The target is a cryptochrome/DNA photolyase FAD-binding domain-containing protein from Gemmatimonadota.

Target sequence: MSRRGDPPLPPIPPPRDPSALLLDWREFRSRREGMVHAMSGGLWLHRHVWFGRRLAHLVSCDRARLLAWGDRVGLPAERLQYHPLKDPRDGLRREAWHWDLGGPYLPPPR

Starting antibody Fv, with its heavy chain (HC) and light chain (LC) each numbered sequentially: VH: QVQLVQSGAEVKKPGSSVKVSCKASGYNFKSYFNEWVRQAPGQGLEWMGIIDLGNGSADYNQRFKGRVTITADESTSTAYMELSSLRSEDTAVYYCARIDVTSPRDNGLWGQGTLVTVSS VL: DIVMTQTPLSLSVTPGQPASISCRSSQSIDDDIGYSRLHWYLQKPGQSPQLLIYEGSNRLSGVPDRFSGSGSGTDFTLKISRVEAEDVGVYYCMQVGSNTVTFGQGTKLEIK

Computed backbone of the complex, before any changes:
Amino acid sequence: MSRRGDPPLPPIPPPRDPSALLLDWREFRSRREGMVHAMSGGLWLHRHVWFGRRLAHLVSCDRARLLAWGDRVGLPAERLQYHPLKDPRDGLRREAWHWDLGGPYLPPPR
Amino acid sequence: QVQLVQSGAEVKKPGSSVKVSCKASGYNFKSYFNEWVRQAPGQGLEWMGIIDLGNGSADYNQRFKGRVTITADESTSTAYMELSSLRSEDTAVYYCARIDVTSPRDNGLWGQGTLVTVSS
Amino acid sequence: DIVMTQTPLSLSVTPGQPASISCRSSQSIDDDIGYSRLHWYLQKPGQSPQLLIYEGSNRLSGVPDRFSGSGSGTDFTLKISRVEAEDVGVYYCMQVGSNTVTFGQGTKLEIK
């Protein structure tokens, strides 16, 4: 039954440069501040937990910046996800992308 | 071929236990979670629990607290669900499924189901 | 616990006509950044459930485009623009929260 649609995702390689995981993003106390940062072209790191597994989203409206970050750490570009999000400043939905980060790609706490 | 294959149907007496196996092939077993879902005859789907195949940690639906144990064997790429203290109400088809929040397109893989009948 | 309520529970549709199935959660299932981890499954008679729609509106590869999903927060909808005989079965919504998984009770679709 499967045919055309989403292509198979490439395997995730080990991180090319683990120290680059610490670069260019910011965390925030509030979701609103993080989203404003992401919608301004910054990289917003948002940590969350799913059934005990620590994960993070790395979110931005700046696709090229997210791709550059991913390339440095070793994430295949095909794994960047598209998901429009509401800009809290005016309530309008705008284009946004994110990485889903876990395991060796999860930036350590600062 | 990417698939989940479950063990065969079982007939059990009340008070006993059942252990259903779920063998994965064609993908990296440890990269995903494995969830278990059951369906009593003529009824809907009921989530039973989940195991993180990367570290072996499991979480359960509180309705089954104390009766369900989900485990895995990495060497055989097989997950197991054991249900104890069986009652007639536990008669159902038991499914295993692959699940992951970081690759949601992969959430469409289910085993074929295992009928467990509990009767005296 | 999060309760997922589907309406209707049973639906009888003339072939070629549209169908709409609602799934409502007892509390918002959006995550902190706005993703709704809500999935739609079809269980055809005698078969395992099969994924149709993931994360609210994304069709799985091979699913016909007459199926569409929408919604956020507490209210989600699956639509079939033109029902065909092969669409018969029971439709389930499933939410995947931070530490919970819950199914709706199912909607049986029949051909009139």
């Amino acid at each position: 039954m499967s045919r055309r649609g989403d292509p198979p995702l490439p395997p995730i390689p080990p991180p090319r440069d683990p120290s680059a995981l610490l670069l260019d993003w910011r965390e925030f106390r509030s979701r609103r501040e993080g989203m404003v940062h992401a919608m301004s072209g910054g990289l917003w790191l948002h940590r969350h937990v799913w059934f005990g597994r620590r994960l993070a989203h790395l979110v931005s409206c700046d696709r090229a910046r997210l791709l550059a970050w991913g390339d440095r750490v070793g994430l295949p570009a095909e794994r960047l996800q598209y998901h429009p999000l509401k800009d809290p400043r005016d309530g309008l939905r705008r284009e946004a992308w994110h990485w889903d980060l876990g395991g060796p790609y999860l930036p350590p706490p600062r | 071929q990417v698939q989940l294959v479950q063990s065969g149907a079982e007939v059990k007496k009340p008070g006993s236990s059942v252990k259903v196996s779920c063998k994965a092939s064609g993908y990296n077993f440890k990269s995903y979670f494995n969830e278990w879902v059951r369906q009593a005859p003529g009824q809907g789907l009921e989530w039973m629990g989940i195991i993180d195949l990367g570290n072996g940690s499991a979480d359960y639906n509180q309705r089954f607290k104390g009766r369900v144990t989900i485990t895995a064997d990495e060497s055989t790429s097989t997950a197991y669900m054991e249900l104890s203290s069986l009652r007639s109400e536990d008669t159902a088809v038991y499914y295993c499924a692959r699940i992951d929040v970081t690759s949601p397109r992969d959430n469409g893989l289910w085993g074929q189901g295992t009928l467990v009948t509990v009767s005296s | 616990d999060i309760v997922m309520t589907q309406t209707p529970l049973s639906l009888s549709v003339t072939p070629g006509q549209p169908a709409s199935i609602s799934c409502r959660s007892s509390q918002s299932i959006d995550d902190d950044i706005g993703y709704s981890r809500l999935h739609w499954y079809l269980q055809k008679p005698g078969q395992s459930p099969q994924l149709l729609i993931y994360e609210g509106s994304n069709r799985l590869s091979g699913v016909p485009d007459r199926f569409s999903g929408s919604g956020s927060g507490t209210d989600f909808t699956l639509k079939i623009s033109r029902v065909e005989a092969e669409d018969v079965g029971v439709y389930y919504c499933m939410q995947v929260g931070s530490n919970t998984v819950t199914f709706g009770q199912g909607t049986k679709l029949e051909i009139k």

All structures and binding outcomes described here are predicted by computer, and none has been measured in a laboratory.

What happens when HC threonine 102, in CDR-H3, is mutated to lysine?

Result: The mutant scores below the starting design, which remains the template. HC Thr102 only grazes target Leu55 and Asp100. The lysine makes a backbone hydrogen bond to target Gln81, but the binder shifts, parting HC Ile50 from target Trp50, HC Arg105 from target Leu9, and LC Tyr54 from target Asp6. A long, charged side chain may be hard to fit here without disturbing the rest of the interface.

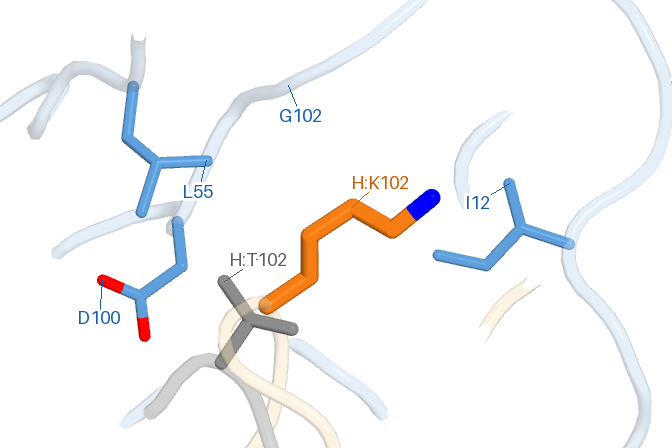
HC threonine 102 (gray) to lysine (orange), with target Ile12, Leu55, Asp100 and Gly102 in blue. Dashes in these pictures mark polar contacts in a single prediction; the text counts only contacts that most of the models share.

How does HC proline 104 to leucine, in the same loop, fare?

Result: This mutation is predicted to improve binding, and the mutant becomes the template. The proline has no lasting contact with the target, whereas leucine rests against target Trp50 and Leu55. The binder shifts here too, and HC Arg105 loses target Leu9 while LC Tyr54 loses its hydrogen bond to target Asp6. Covering the hydrophobic patch probably outweighs those losses.

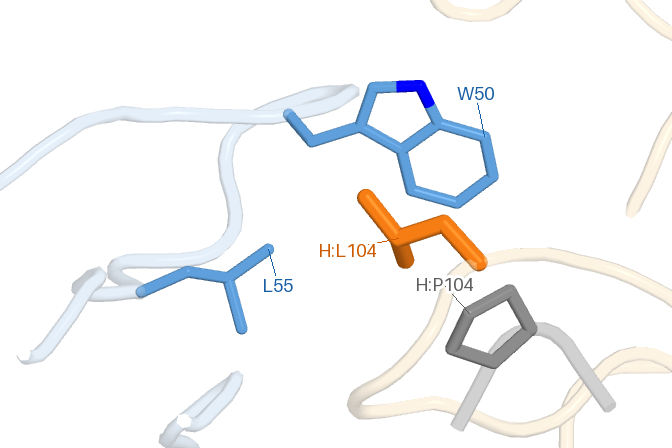
HC proline 104 to leucine beside target Trp50 and Leu55, with the old binder overlaid on the new pose.

What does LC arginine 37 to histidine do in CDR-L1?

Result: The mutant scores level with the template, so arginine stays. LC Arg37 brushes target His48, Trp50 and His57, and the shorter histidine brushes only His57. Elsewhere, HC Thr102 and Arg105 gain packing, but HC Arg105 nears the like charge of target Arg79, and LC Ser98 loses its backbone hydrogen bond with target Phe51. These changes may cancel.

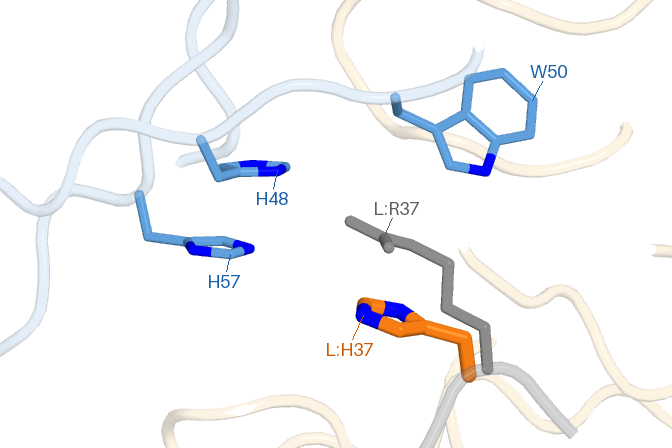
LC arginine 37 to histidine, with target His48, Trp50 and His57.

In CDR-H2, what follows from HC aspartate 59 to valine?

Result: Predicted binding is essentially unchanged, and the mutation is set aside. Both side chains lie against target Phe51, and a salt bridge that appears between LC Arg37 and target Asp100 brings no clear benefit. This contact with the aromatic ring seems to tolerate either a charged or a nonpolar residue.

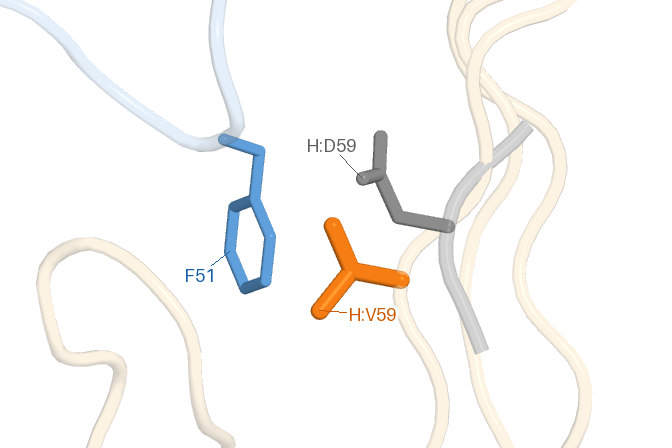
HC aspartate 59 to valine, next to target Phe51.

Back in CDR-H3, how does HC threonine 102 to leucine compare?

Result: By the model, this mutant is more likely to bind, and it takes over as the template. With HC Leu104 in place, the threonine touches target Ile12 and Asp100 and hydrogen bonds to target Arg79. Leucine gives up that bond but keeps the packing and extends it to target Leu101 and Gly102. Extra nonpolar bulk appears to suit the site better than lysine's charge, although lysine is tested on a different template.

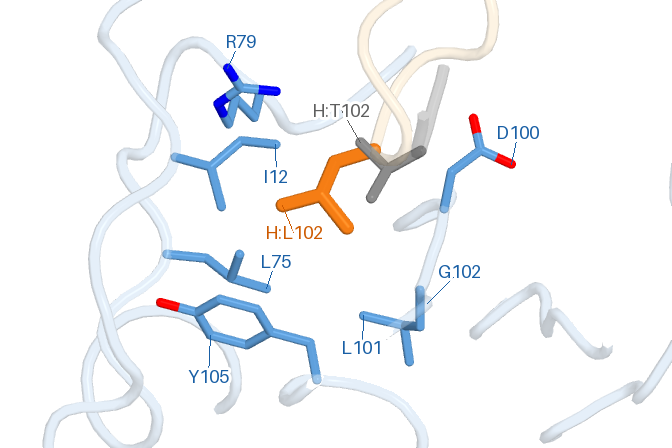
HC threonine 102 to leucine, among target residues including Ile12, Arg79, Asp100, Leu101 and Gly102.

What is the effect of LC aspartate 31 to asparagine, in CDR-L1?

Result: The mutant scores far above the template and replaces it. Either residue only skims target His57, so direct contacts do not explain the size of the gain. Nearby, LC Asp32 gains a hydrogen bond to target His46 and LC Ile33 reaches target Val59. Against that, LC Asp32 loses a backbone hydrogen bond to target Arg31, LC Tyr35 leaves target His57, and HC Asn107 leaves target Leu9. Removing a charge from a run of aspartates may let the loop settle more favorably.

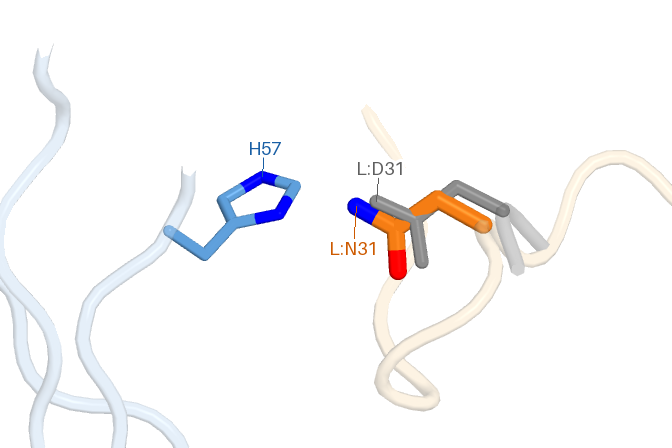
LC aspartate 31 to asparagine, near target His57.

How does the design respond to HC glycine 108 to aspartate, in CDR-H3?

Result: The mutation is predicted to impair binding and is dropped. Glycine lies just within reach of target Arg4, but aspartate finds no stable partner. HC Leu102 trades target Asp100 and Gly102 for target Tyr105, and HC Asn107 loses target Pro8, while HC Tyr32 and Ile50 gain packing. Adding a side chain here may distort the loop.

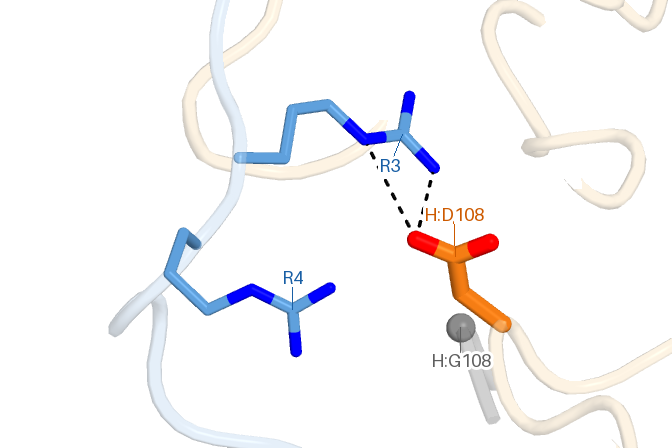
HC glycine 108 to aspartate, with target Arg3 and Arg4.

What about LC serine 61 to histidine, in CDR-L2?

Result: The two designs score about alike, and serine is retained. Histidine, like serine, has a backbone hydrogen bond with target Asp6, and it also leans on target Pro8. LC Tyr54 and Arg59 pick up hydrogen bonds to target Asp6, while HC Asn107 loses target Pro8. Extra contacts with this loop near the target's N-terminus seem to be worth little.

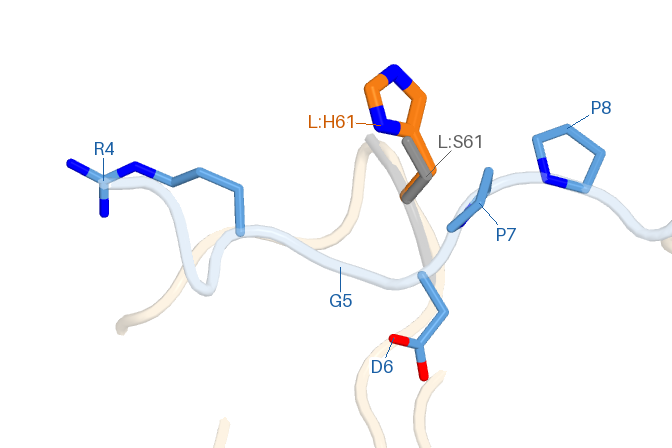
LC serine 61 to histidine, alongside target Arg4 through Pro8.

Also in CDR-L2, what comes of LC glutamate 55 to aspartate?

Result: The model finds binding about as likely as before, so the template stands. Glutamate hydrogen bonds to target His83, and the shorter aspartate holds the same residue through a backbone hydrogen bond. Keeping both the charge and the partner probably makes the two interchangeable.

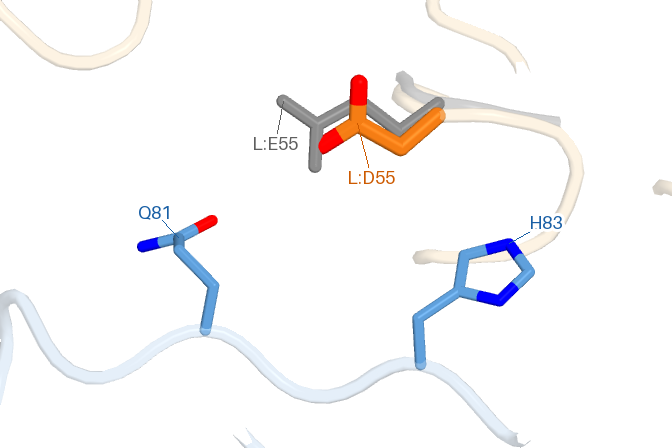
LC glutamate 55 to aspartate, with target Gln81 and His83.

Where does HC glycine 108 to proline, in CDR-H3, leave the design?

Result: It scores below the template, and glycine stays. The faint contact with target Arg4 disappears, and proline makes no steady one of its own. HC Ile50, Ser103 and Arg105 gain contacts, but HC Leu102 loses target Asp100, HC Asn107 loses target Pro8, and LC Asn99 loses target Phe51. Since aspartate and proline disturb some of the same contacts, the loop may depend on glycine's small size or backbone freedom.

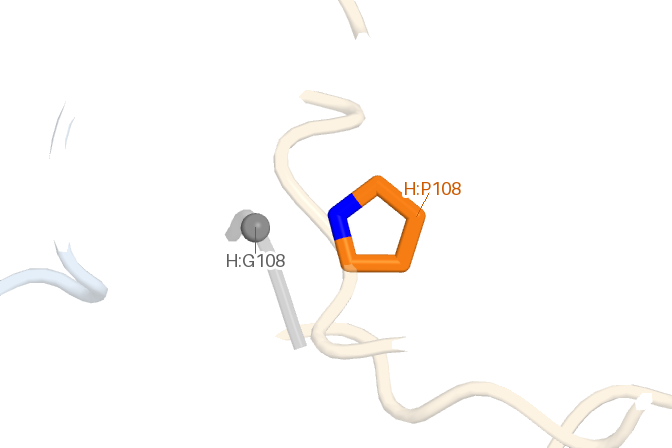
HC glycine 108 to proline, with the old binder overlaid on the new pose and no target residue near enough to draw.

What happens with HC arginine 105 to leucine, in the same loop?

Result: Predicted binding hardly moves, and the mutation is not carried forward. Arginine makes only glancing contact with target Leu9 and Gln81. Leucine settles against target Pro7 instead, while neighboring HC Leu104 loses target Leu55, which may offset the gain.

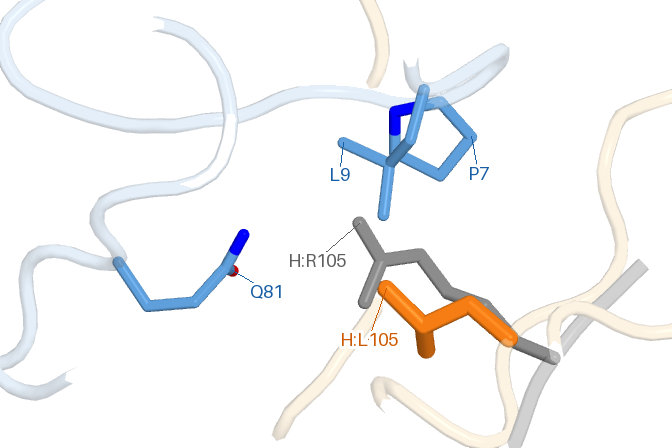
HC arginine 105 to leucine, with target Pro7, Leu9 and Gln81.

In CDR-L1, how does LC tyrosine 35 to phenylalanine fare?

Result: The mutant scores on a par with the template, which keeps its tyrosine. Both rings sit against target His83, Leu85 and His98. Removing the hydroxyl costs the hydrogen bond to target His98, while LC Arg37 gains one to target His57. The ring appears to matter more than the hydroxyl.

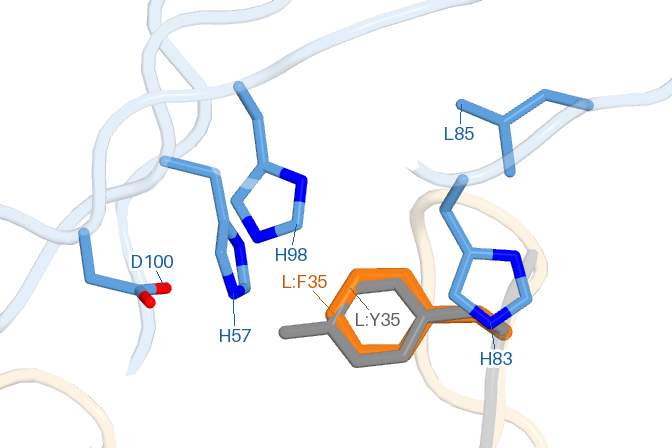
LC tyrosine 35 to phenylalanine, among target His57, His83, Leu85, His98 and Asp100.

What does LC isoleucine 33 to asparagine do in that loop?

Result: By the model, the mutant is far less likely to bind, and it is discarded. Isoleucine nestles among target Trp44, His46, His57 and Val59. Asparagine hydrogen bonds to His57 but keeps its packing only with Trp44. LC Asp32 also exchanges its salt bridge and packing with target Arg31 for a backbone hydrogen bond, and HC Leu104 loses target Leu55. A small polar amide seems a poor substitute for nonpolar bulk in this largely aromatic pocket.

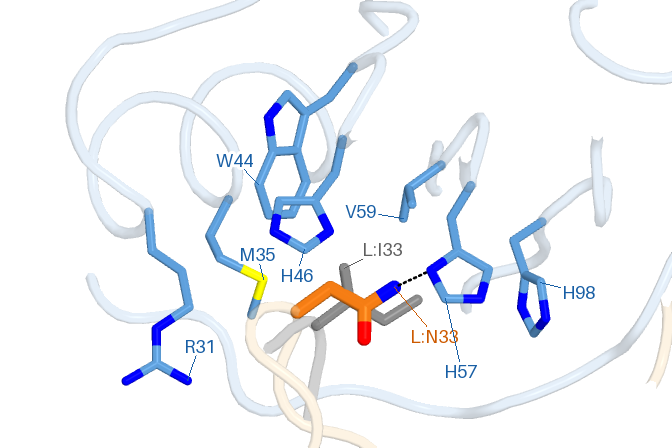
LC isoleucine 33 to asparagine, with target residues including Arg31, Trp44, His46, His57 and Val59.

And how does LC isoleucine 33 to leucine compare?

Result: The mutation is predicted to be roughly neutral, so isoleucine remains. Leucine meets the same target residues, Trp44, His46, His57 and Val59, and also reaches target Leu85. The pocket apparently needs a hydrophobic side chain of this size but accepts either branching pattern.

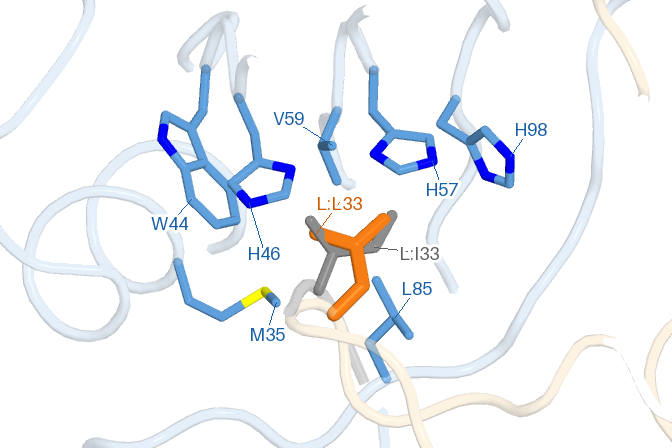
LC isoleucine 33 to leucine, with target residues including Trp44, His46, His57, Val59 and Leu85.

The best design overall combines HC proline 104 to leucine, HC threonine 102 to leucine and LC aspartate 31 to asparagine. It scores far above the start, and its interface is predicted with confidence.

Its sequence: VH: QVQLVQSGAEVKKPGSSVKVSCKASGYNFKSYFNEWVRQAPGQGLEWMGIIDLGNGSADYNQRFKGRVTITADESTSTAYMELSSLRSEDTAVYYCARIDVLSLRDNGLWGQGTLVTVSS VL: DIVMTQTPLSLSVTPGQPASISCRSSQSIDNDIGYSRLHWYLQKPGQSPQLLIYEGSNRLSGVPDRFSGSGSGTDFTLKISRVEAEDVGVYYCMQVGSNTVTFGQGTKLEIK

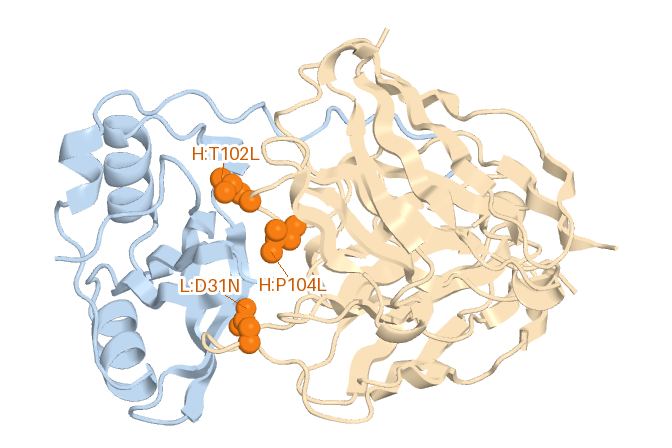
The final complex, with the target in pale blue, the binder in pale orange and the side chains that differ from the start as orange spheres.

Against this target, the predictions favor hydrophobic side chains that cover its strands and adjoining loops. In CDR-H3, that means HC Leu104 on target Trp50 and Leu55, and HC Leu102 on target Ile12 and Asp100 through Gly102. In CDR-L1, they favor isoleucine or leucine at LC position 33 for the pocket around target Trp44, and neutral asparagine over aspartate at LC position 31. Either tyrosine or phenylalanine serves at LC position 35.

Around these positions, the modelled interface surrounds target Trp50 and Phe51 with HC Phe33, Trp47 and Ile50 and with CDR-L3. Salt bridges join HC Asp52 to target Arg53, HC Asp100 to target Arg79, LC Asp32 to target Arg31, and LC Arg37 to target Asp100, though the mutants do not establish what each is worth.

The substitutions tried at HC positions 59 and 105 and LC positions 37, 55 and 61 make little predicted difference, even when they add contacts. The predictions argue against lysine at HC position 102, against replacing HC Gly108 with aspartate or proline, and most strongly against a polar residue such as asparagine at LC position 33.